Q: The target is phage minor tail protein G from Aeromonas: MSALIETRTLTLKGKGKSASVVVHQLNGLQLFDYQMALLSVEWPQVEGIADPLQQQKTLLTIQRLTFEMSLLLAAMGLNHNQPDLDVEQMKAWVLKNYPDSAHVLRIAMAVKELSGLAALAKEAASGEGNLEPVDPKKG

The starting minibinder is: MLEKVLKGIKLYKKAKGKIKDVDDLEDAIDDAVEEIAEEDGFDDDEDDEHELMDLRLILAIFFSMLYAIDKYGNPEVAAIFILRLV

Predicted complex (target, then binder):
Amino acid sequence: MSALIETRTLTLKGKGKSASVVVHQLNGLQLFDYQMALLSVEWPQVEGIADPLQQQKTLLTIQRLTFEMSLLLAAMGLNHNQPDLDVEQMKAWVLKNYPDSAHVLRIAMAVKELSGLAALAKEAASGEGNLEPVDPKKG
Amino acid sequence: MLEKVLKGIKLYKKAKGKIKDVDDLEDAIDDAVEEIAEEDGFDDDEDDEHELMDLRLILAIFFSMLYAIDKYGNPEVAAIFILRLV
């Protein structure tokens, strides 16, 4: 166990059952790998789509790509459960153990928050208390 | 979902003249999610929360790409905004 790794325990609720899962922040290499993967995604064209079938296909493509990024985060943040698995094996492990995509999304959001990623920017935008601790307030 | 995303794109077009940076872009995304949630009668139950989280991610992609096209003429610039927002 790392002396300084941030962790969080999530309670995930299914139909009539709940489970606890411990999520870890990403280490430095995992963080780089995630950011490079996200930068490498080939998003479909989103402008000028008038055909309803193409609109639906574009939406599904984007939904799959965002889910794949969430799955990557979950695989990395849960890798401590299966330390001998590589990332592709961890993705399969996550899908087997957390088949509900909503649970994968919840895990991924926790990983982002623990790792100082886009979730911190979202928290700052939704909260008014994002002040530097050393800045004095003007009266 | 598709109808919610199409509503979001309309909201983006309405707000785009006021979007000056990624913080404004994030605000526009969150405002759109909130307005769609009110129009569609979403409440605080668990099923609606998951759908709103999914909608927020999808709109972050759409808004980032549209903004990159509108302000920089290059959809590849969206990667910078997506890295921060997603």

A: All structures and outcomes here are computed predictions, and none is measured experimentally.

Q: What does F62Q+I82F do to the binder?

A: Binder Phe62 rests against target Val46 and Ile62, and binder Ile82 against target Leu38 and Trp43. The variant ranks far worse than the start. No reliable complex is predicted, so contacts cannot show which mutation is responsible.

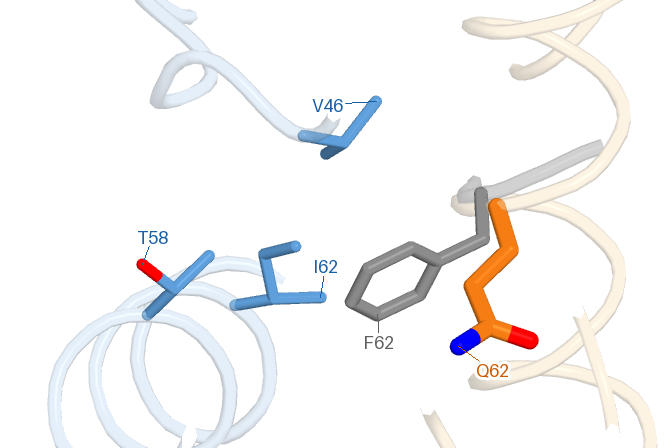
F62Q is overlaid on the earlier pose, with the old side chain gray, the new one orange, and target Val46, Thr58 and Ile62 blue. Only one of the repeated predictions is pictured each time, with dashes for its possible hydrogen bonds; the text goes by what most predictions agree on, which may be fewer bonds.

Q: And M53I+I82F?

A: Binder Met53 touches target Leu105, Arg106 and Met109, while Ile82 changes as before. This also comes out far behind, without a dependable pose. Suspicion falls on the shared phenylalanine, perhaps too bulky beside target Leu38 and Trp43.

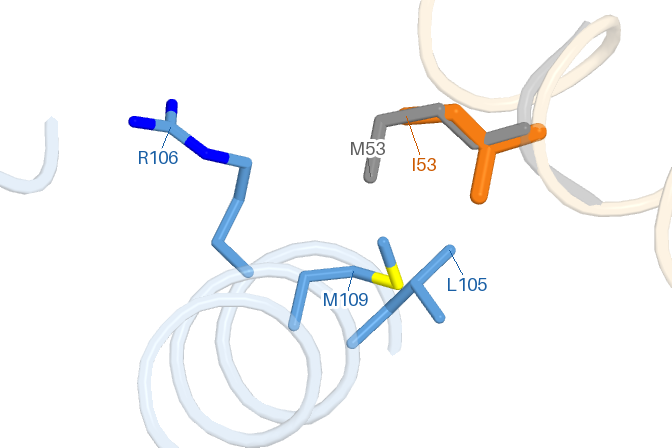
M53I is overlaid on the earlier pose beside target Leu105, Arg106 and Met109.

Q: What about H50V+L85F?

A: Binder His50, in helix 3, touches target Ala102; binder Leu85 has no stable partner. The variant ranks far better and becomes the running best. Val50 meets target Ala102 and Arg106, while Phe85 still makes no lasting contact. A compact nonpolar residue may suit this target helix, though either mutation could contribute.

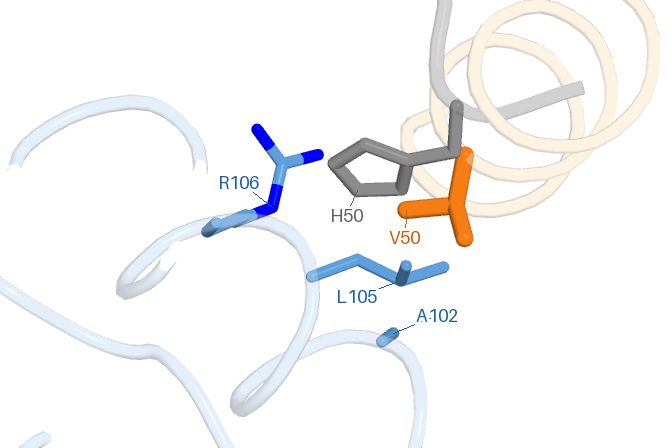
H50V is shown with target Ala102, Leu105 and Arg106.

Q: How does F62Q+A79K fare?

A: Binder Phe62 lies against target Val46 and Ile62, and binder Ala79 grazes target Leu39. Predicted binding is improved, and both mutations are kept. Gln62 hydrogen-bonds to the target backbone at Pro44 and Val46. Lys79 bonds to the backbone of target Leu39 and forms a salt bridge with target Glu42. Both plausibly satisfy exposed polar groups around this loop, which further implicates I82F in the earlier losses.

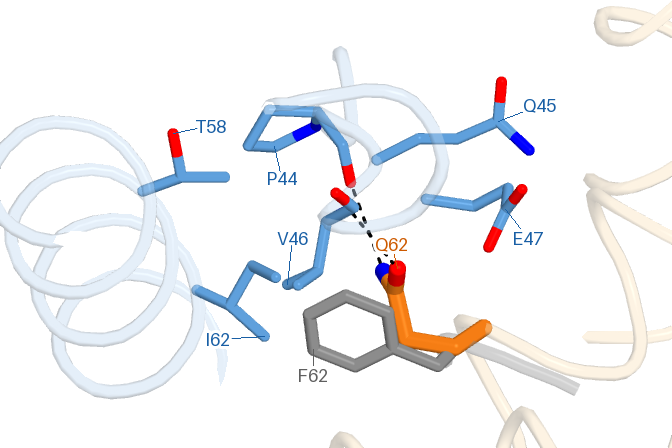
F62Q appears beside the target loop from Pro44 to Glu47.

Q: What happens with L83W+R84Y?

A: In binder helix 4, Leu83 touches target Gln35, Leu38 and Leu39, and Arg84 touches target Ala121, Lys122 and Ala125. The pair scores far below the running best. Tyr84 keeps those neighbours, but Trp83 reaches target Thr66 and Met69, and binder Ile82 loses target Leu38. The large ring may disrupt the local fit.

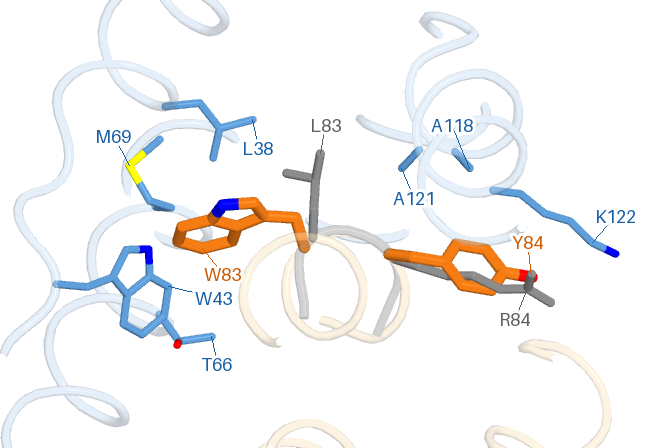
L83W+R84Y is shown near target Leu38, Thr66, Met69 and Lys122, with the old binder overlaid on the new pose.

Q: And V22I+E46D?

A: Binder Val22 has a backbone hydrogen bond to target Glu128, and binder Glu46 a salt bridge to target Arg106. Predicted binding is essentially unchanged, so neither mutation is kept. Both interactions survive, probably because the substitutions preserve the chemistry.

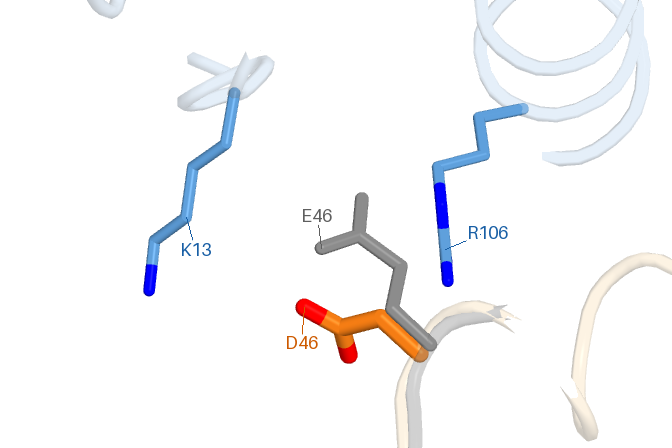
E46D is drawn with target Lys13 and Arg106.

Q: What does G17S+Q62L do?

A: Binder Gly17 has no regular contact, while Gln62 bonds to the target loop's backbone. The variant ranks worse. Ser17 remains unengaged, and Leu62 leans on target Val46 and Ile62, as phenylalanine does in the start. Nonpolar contact seems a poor trade for those hydrogen bonds.

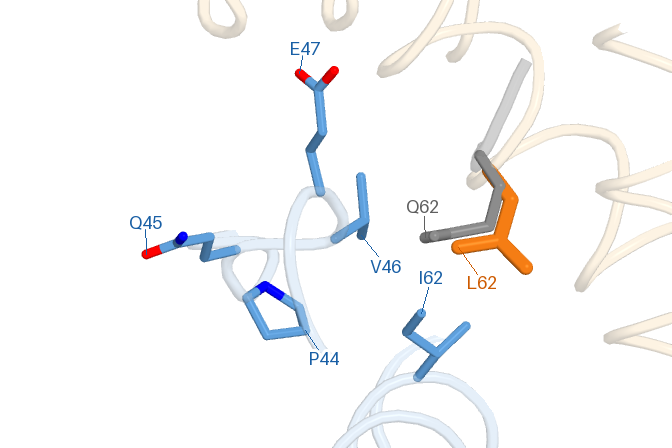
Q62L appears with target Pro44, Val46 and Ile62.

Q: How about K16R+E76R?

A: Binder Lys16 lacks a steady partner, and binder Glu76 sits near the similarly charged target Glu42. The variant ranks about level, leaving the running best in place. Arg76 forms a salt bridge with that glutamate, so the contacts suggest a gain that the ranking does not show.

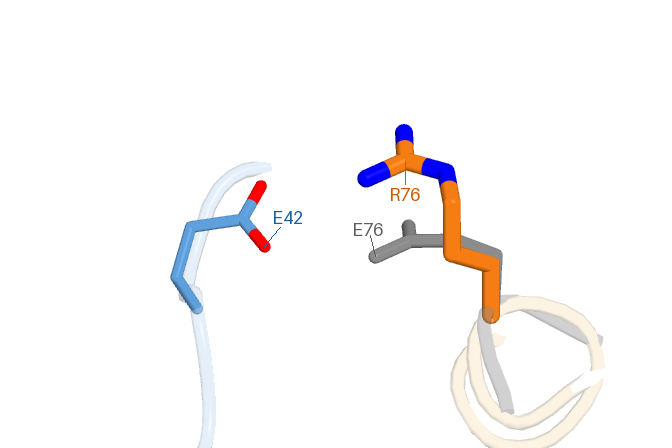
E76R is shown with target Glu42.

Q: And I58E+Y67W?

A: Binder Ile58 nestles against target Leu59, Ile62 and Gln63; binder Tyr67 hydrogen-bonds to target Glu128. Predicted binding is greatly reduced. The pose shifts, Glu58 only skims the target, and Trp67 holds no contact. A charge probably suits this largely nonpolar patch poorly, although the lost hydrogen bond may also matter.

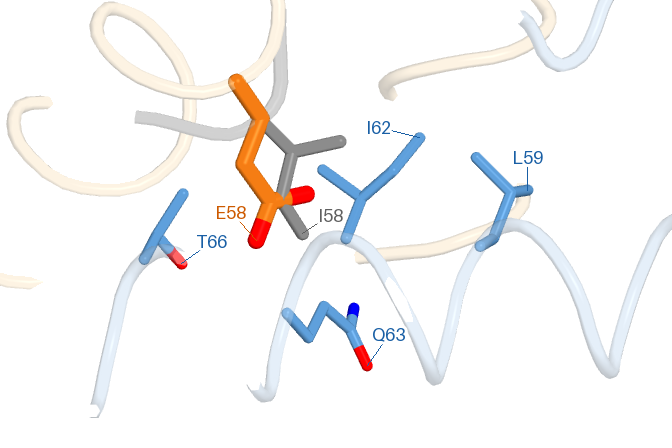
I58E is drawn with target Leu59, Ile62, Gln63 and Thr66.

Q: What comes of I82M+L83Y?

A: Binder Ile82 contacts target Leu38 and Trp43, and binder Leu83 target Gln35, Leu38 and Leu39. The variant comes out behind in the prediction. Met82 retains only target Trp43, and Tyr83 just brushes target Gln35 and Leu38, suggesting a looser fit for binder helix 4.

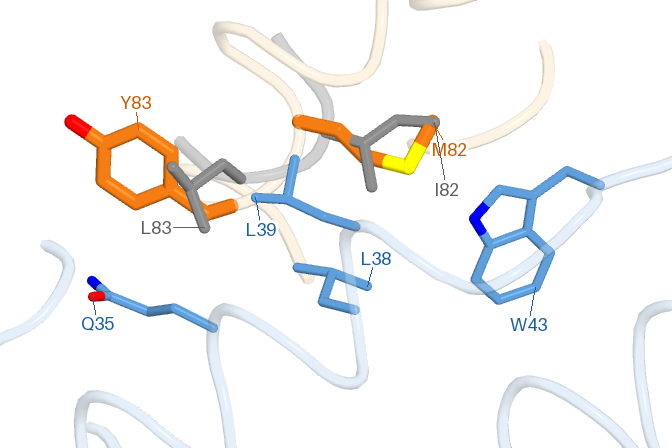
I82M+L83Y appears with target Gln35, Leu38, Leu39 and Trp43.

Q: What about E49Q+I82A?

A: Binder Glu49 forms a salt bridge with target Arg106, and Ile82 spans target Leu38 and Trp43. This ranks far worse. Gln49 loses the bridge, and Ala82 scarcely reaches target Leu38. Alanine is probably too small, but the missing charge could share the blame.

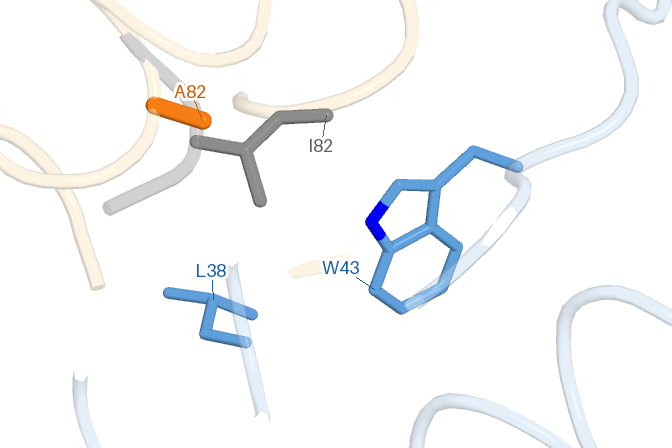
I82A is shown beside target Leu38 and Trp43.

Q: And I69G+L83S?

A: Binder Ile69 grazes target Gln45, while Leu83 covers target Gln35, Leu38 and Leu39. The result is roughly a tie, and neither mutation is kept. Gly69 has no stable contact and Ser83 only faint ones, so position 83 apparently tolerates shrinking better than aromatic bulk.

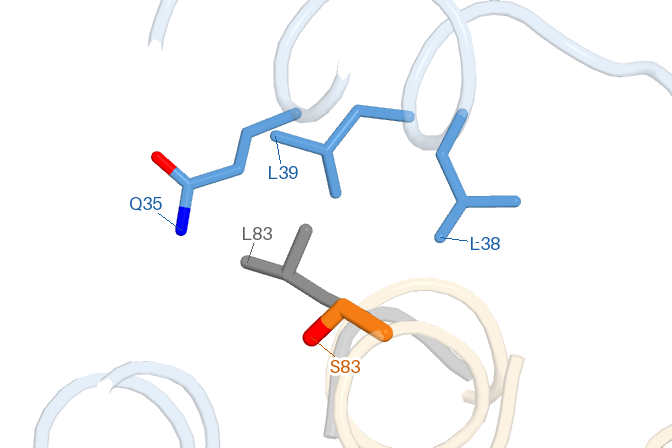
L83S is drawn with target Gln35, Leu38 and Leu39.

Q: How does I58P+E76A do?

A: Binder Ile58 meets target Leu59, Ile62 and Gln63, and Glu76 lies near target Glu42. The variant scores far below the running best. Pro58 keeps only target Gln63, Ala76 has no partner, and binder helix 1 rearranges its contacts. Proline, lacking a backbone hydrogen-bond donor, likely distorts helix 3.

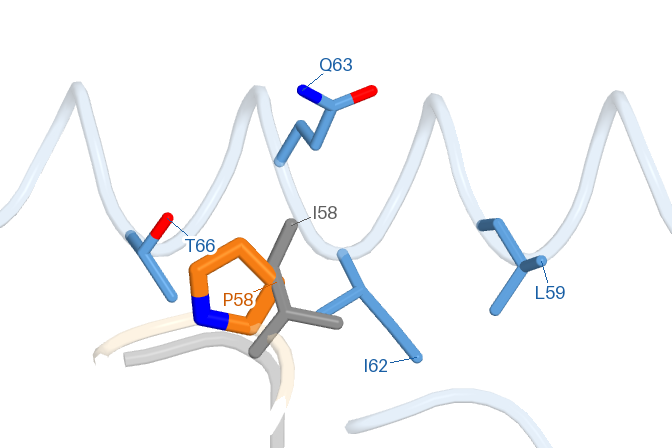
I58P appears with target Leu59, Ile62, Gln63 and Thr66.

Q: What about E26P+E46K?

A: Binder Glu26 lightly touches target Lys122, and binder Glu46 pairs with target Arg106. Predicted binding is sharply reduced. Neither new residue maintains a target contact. Lysine may be repelled by the arginine, and proline may disturb binder helix 2.

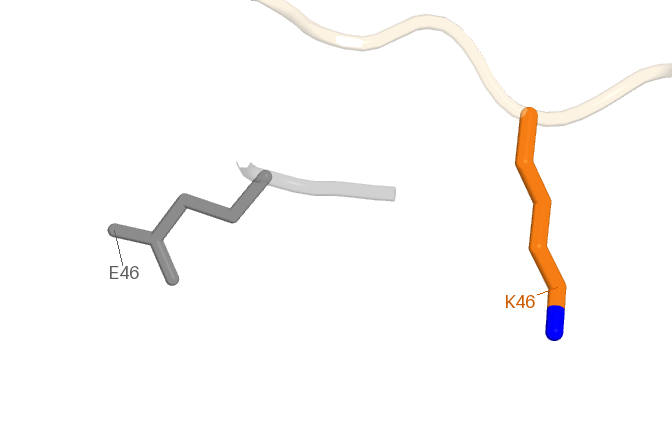
E46K is shown with the old binder overlaid on the new pose and no target residue near enough to draw.

Q: And Q62Y+M65P?

A: Binder Gln62 bonds to the target loop's backbone, and binder Met65 lies along target Trp43, Pro44 and Gln45. The pair comes out far behind. Tyr62 touches target Val46, Leu59 and Ile62 without those bonds, and Pro65 merely grazes target Val46. Lost hydrogen bonds and a strained helix are both plausible causes.

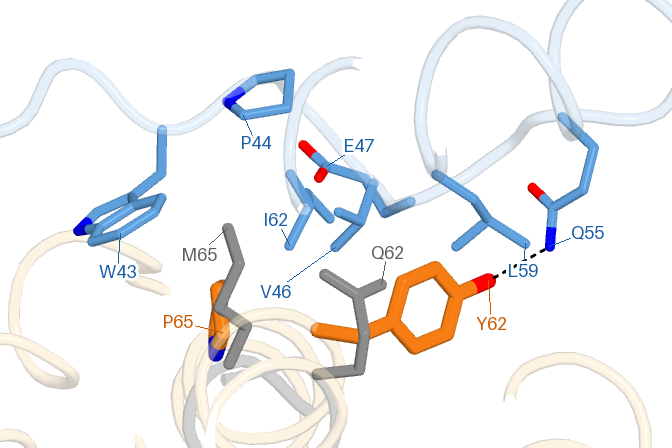
Q62Y+M65P is drawn with target Trp43, Pro44, Val46, Leu59 and Ile62.

Q: What does M65K+I82M do?

A: Binder Met65 contacts target Trp43 through Gln45, and Ile82 target Leu38 and Trp43. Predicted binding is about unchanged, and the running best stays. In a shifted pose, both new residues touch target Trp43, and Lys65 hydrogen-bonds to its backbone, perhaps offsetting lost contacts with target Glu128.

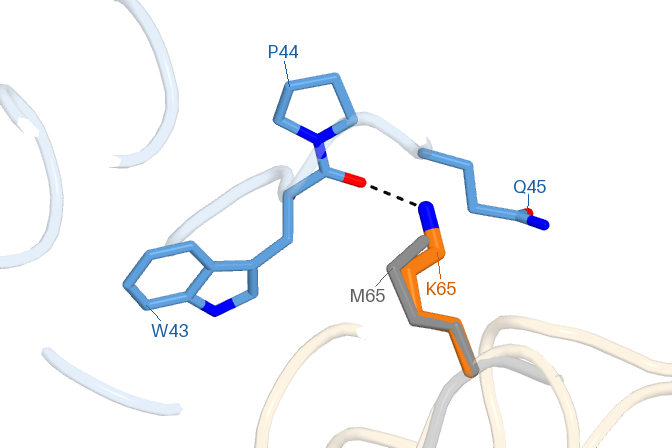
M65K appears with target Trp43, Pro44 and Gln45, the old binder overlaid on the new pose.

Q: How about D54E+L57E?

A: In binder helix 3, Asp54 hydrogen-bonds to target Gln63, and Leu57 touches target Thr66. The variant ranks better and becomes the running best. The pose shifts: Glu54 keeps the hydrogen bond, Glu57 forms a salt bridge with target Lys112, and binder Val50 gains target Leu105. The new charge pair is a likely contributor, though neither mutation is tested alone.

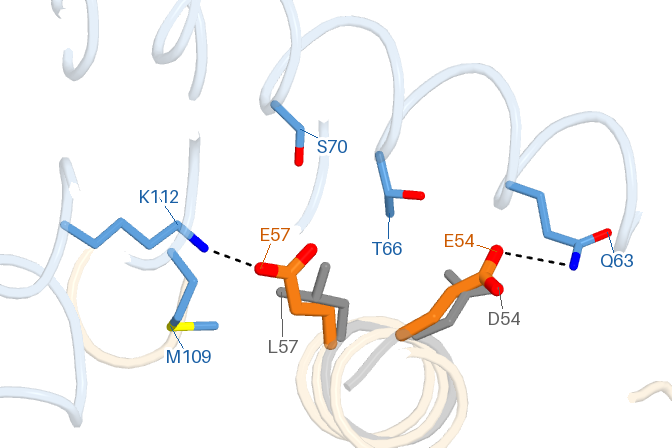
D54E+L57E is shown with target Gln63, Thr66 and Lys112.

Q: Which design is best overall?

A: The one carrying H50V+D54E+L57E+F62Q+A79K+L85F, which ranks far above the start and has a confidently predicted interface: MLEKVLKGIKLYKKAKGKIKDVDDLEDAIDDAVEEIAEEDGFDDDEDDEVELMELREILAIQFSMLYAIDKYGNPEVAKIFILRFV

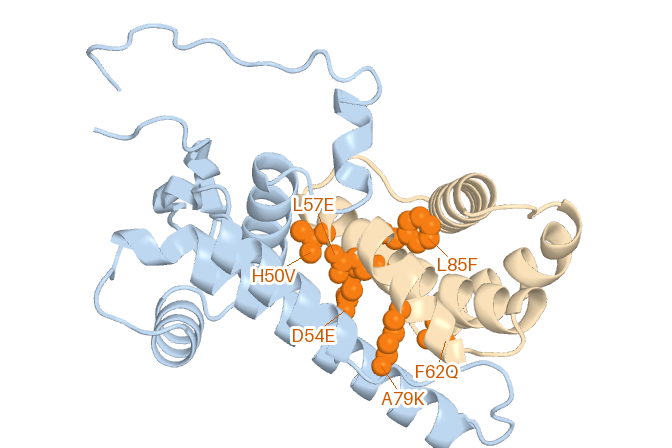
The final complex shows the target in pale blue and the binder in pale orange, with side chains changed from the start as orange spheres.

Q: What does this target want from a binder?

A: The predictions favor nonpolar contacts from binder helices 3 and 4, bordered by matched polar groups. Val50 and Met53 meet the target helix around Leu105, Ile58 covers target Leu59 and Ile62, and Ile61, Met65 and Ile82 gather around target Trp43. Binder position 82 seems to need a medium-sized nonpolar side chain.

Among polar contacts, they favor glutamine at binder position 62 for the target loop's backbone, lysine at 79 for target Glu42, and acidic residues at 46 and 57 for target Arg106 and Lys112.

They disfavor prolines in the binder's helices, aromatics at 82 or 83, alanine at 82, a negative charge at 58 and a positive one at 46. Because the mutations come in pairs, each single-position preference remains an inference.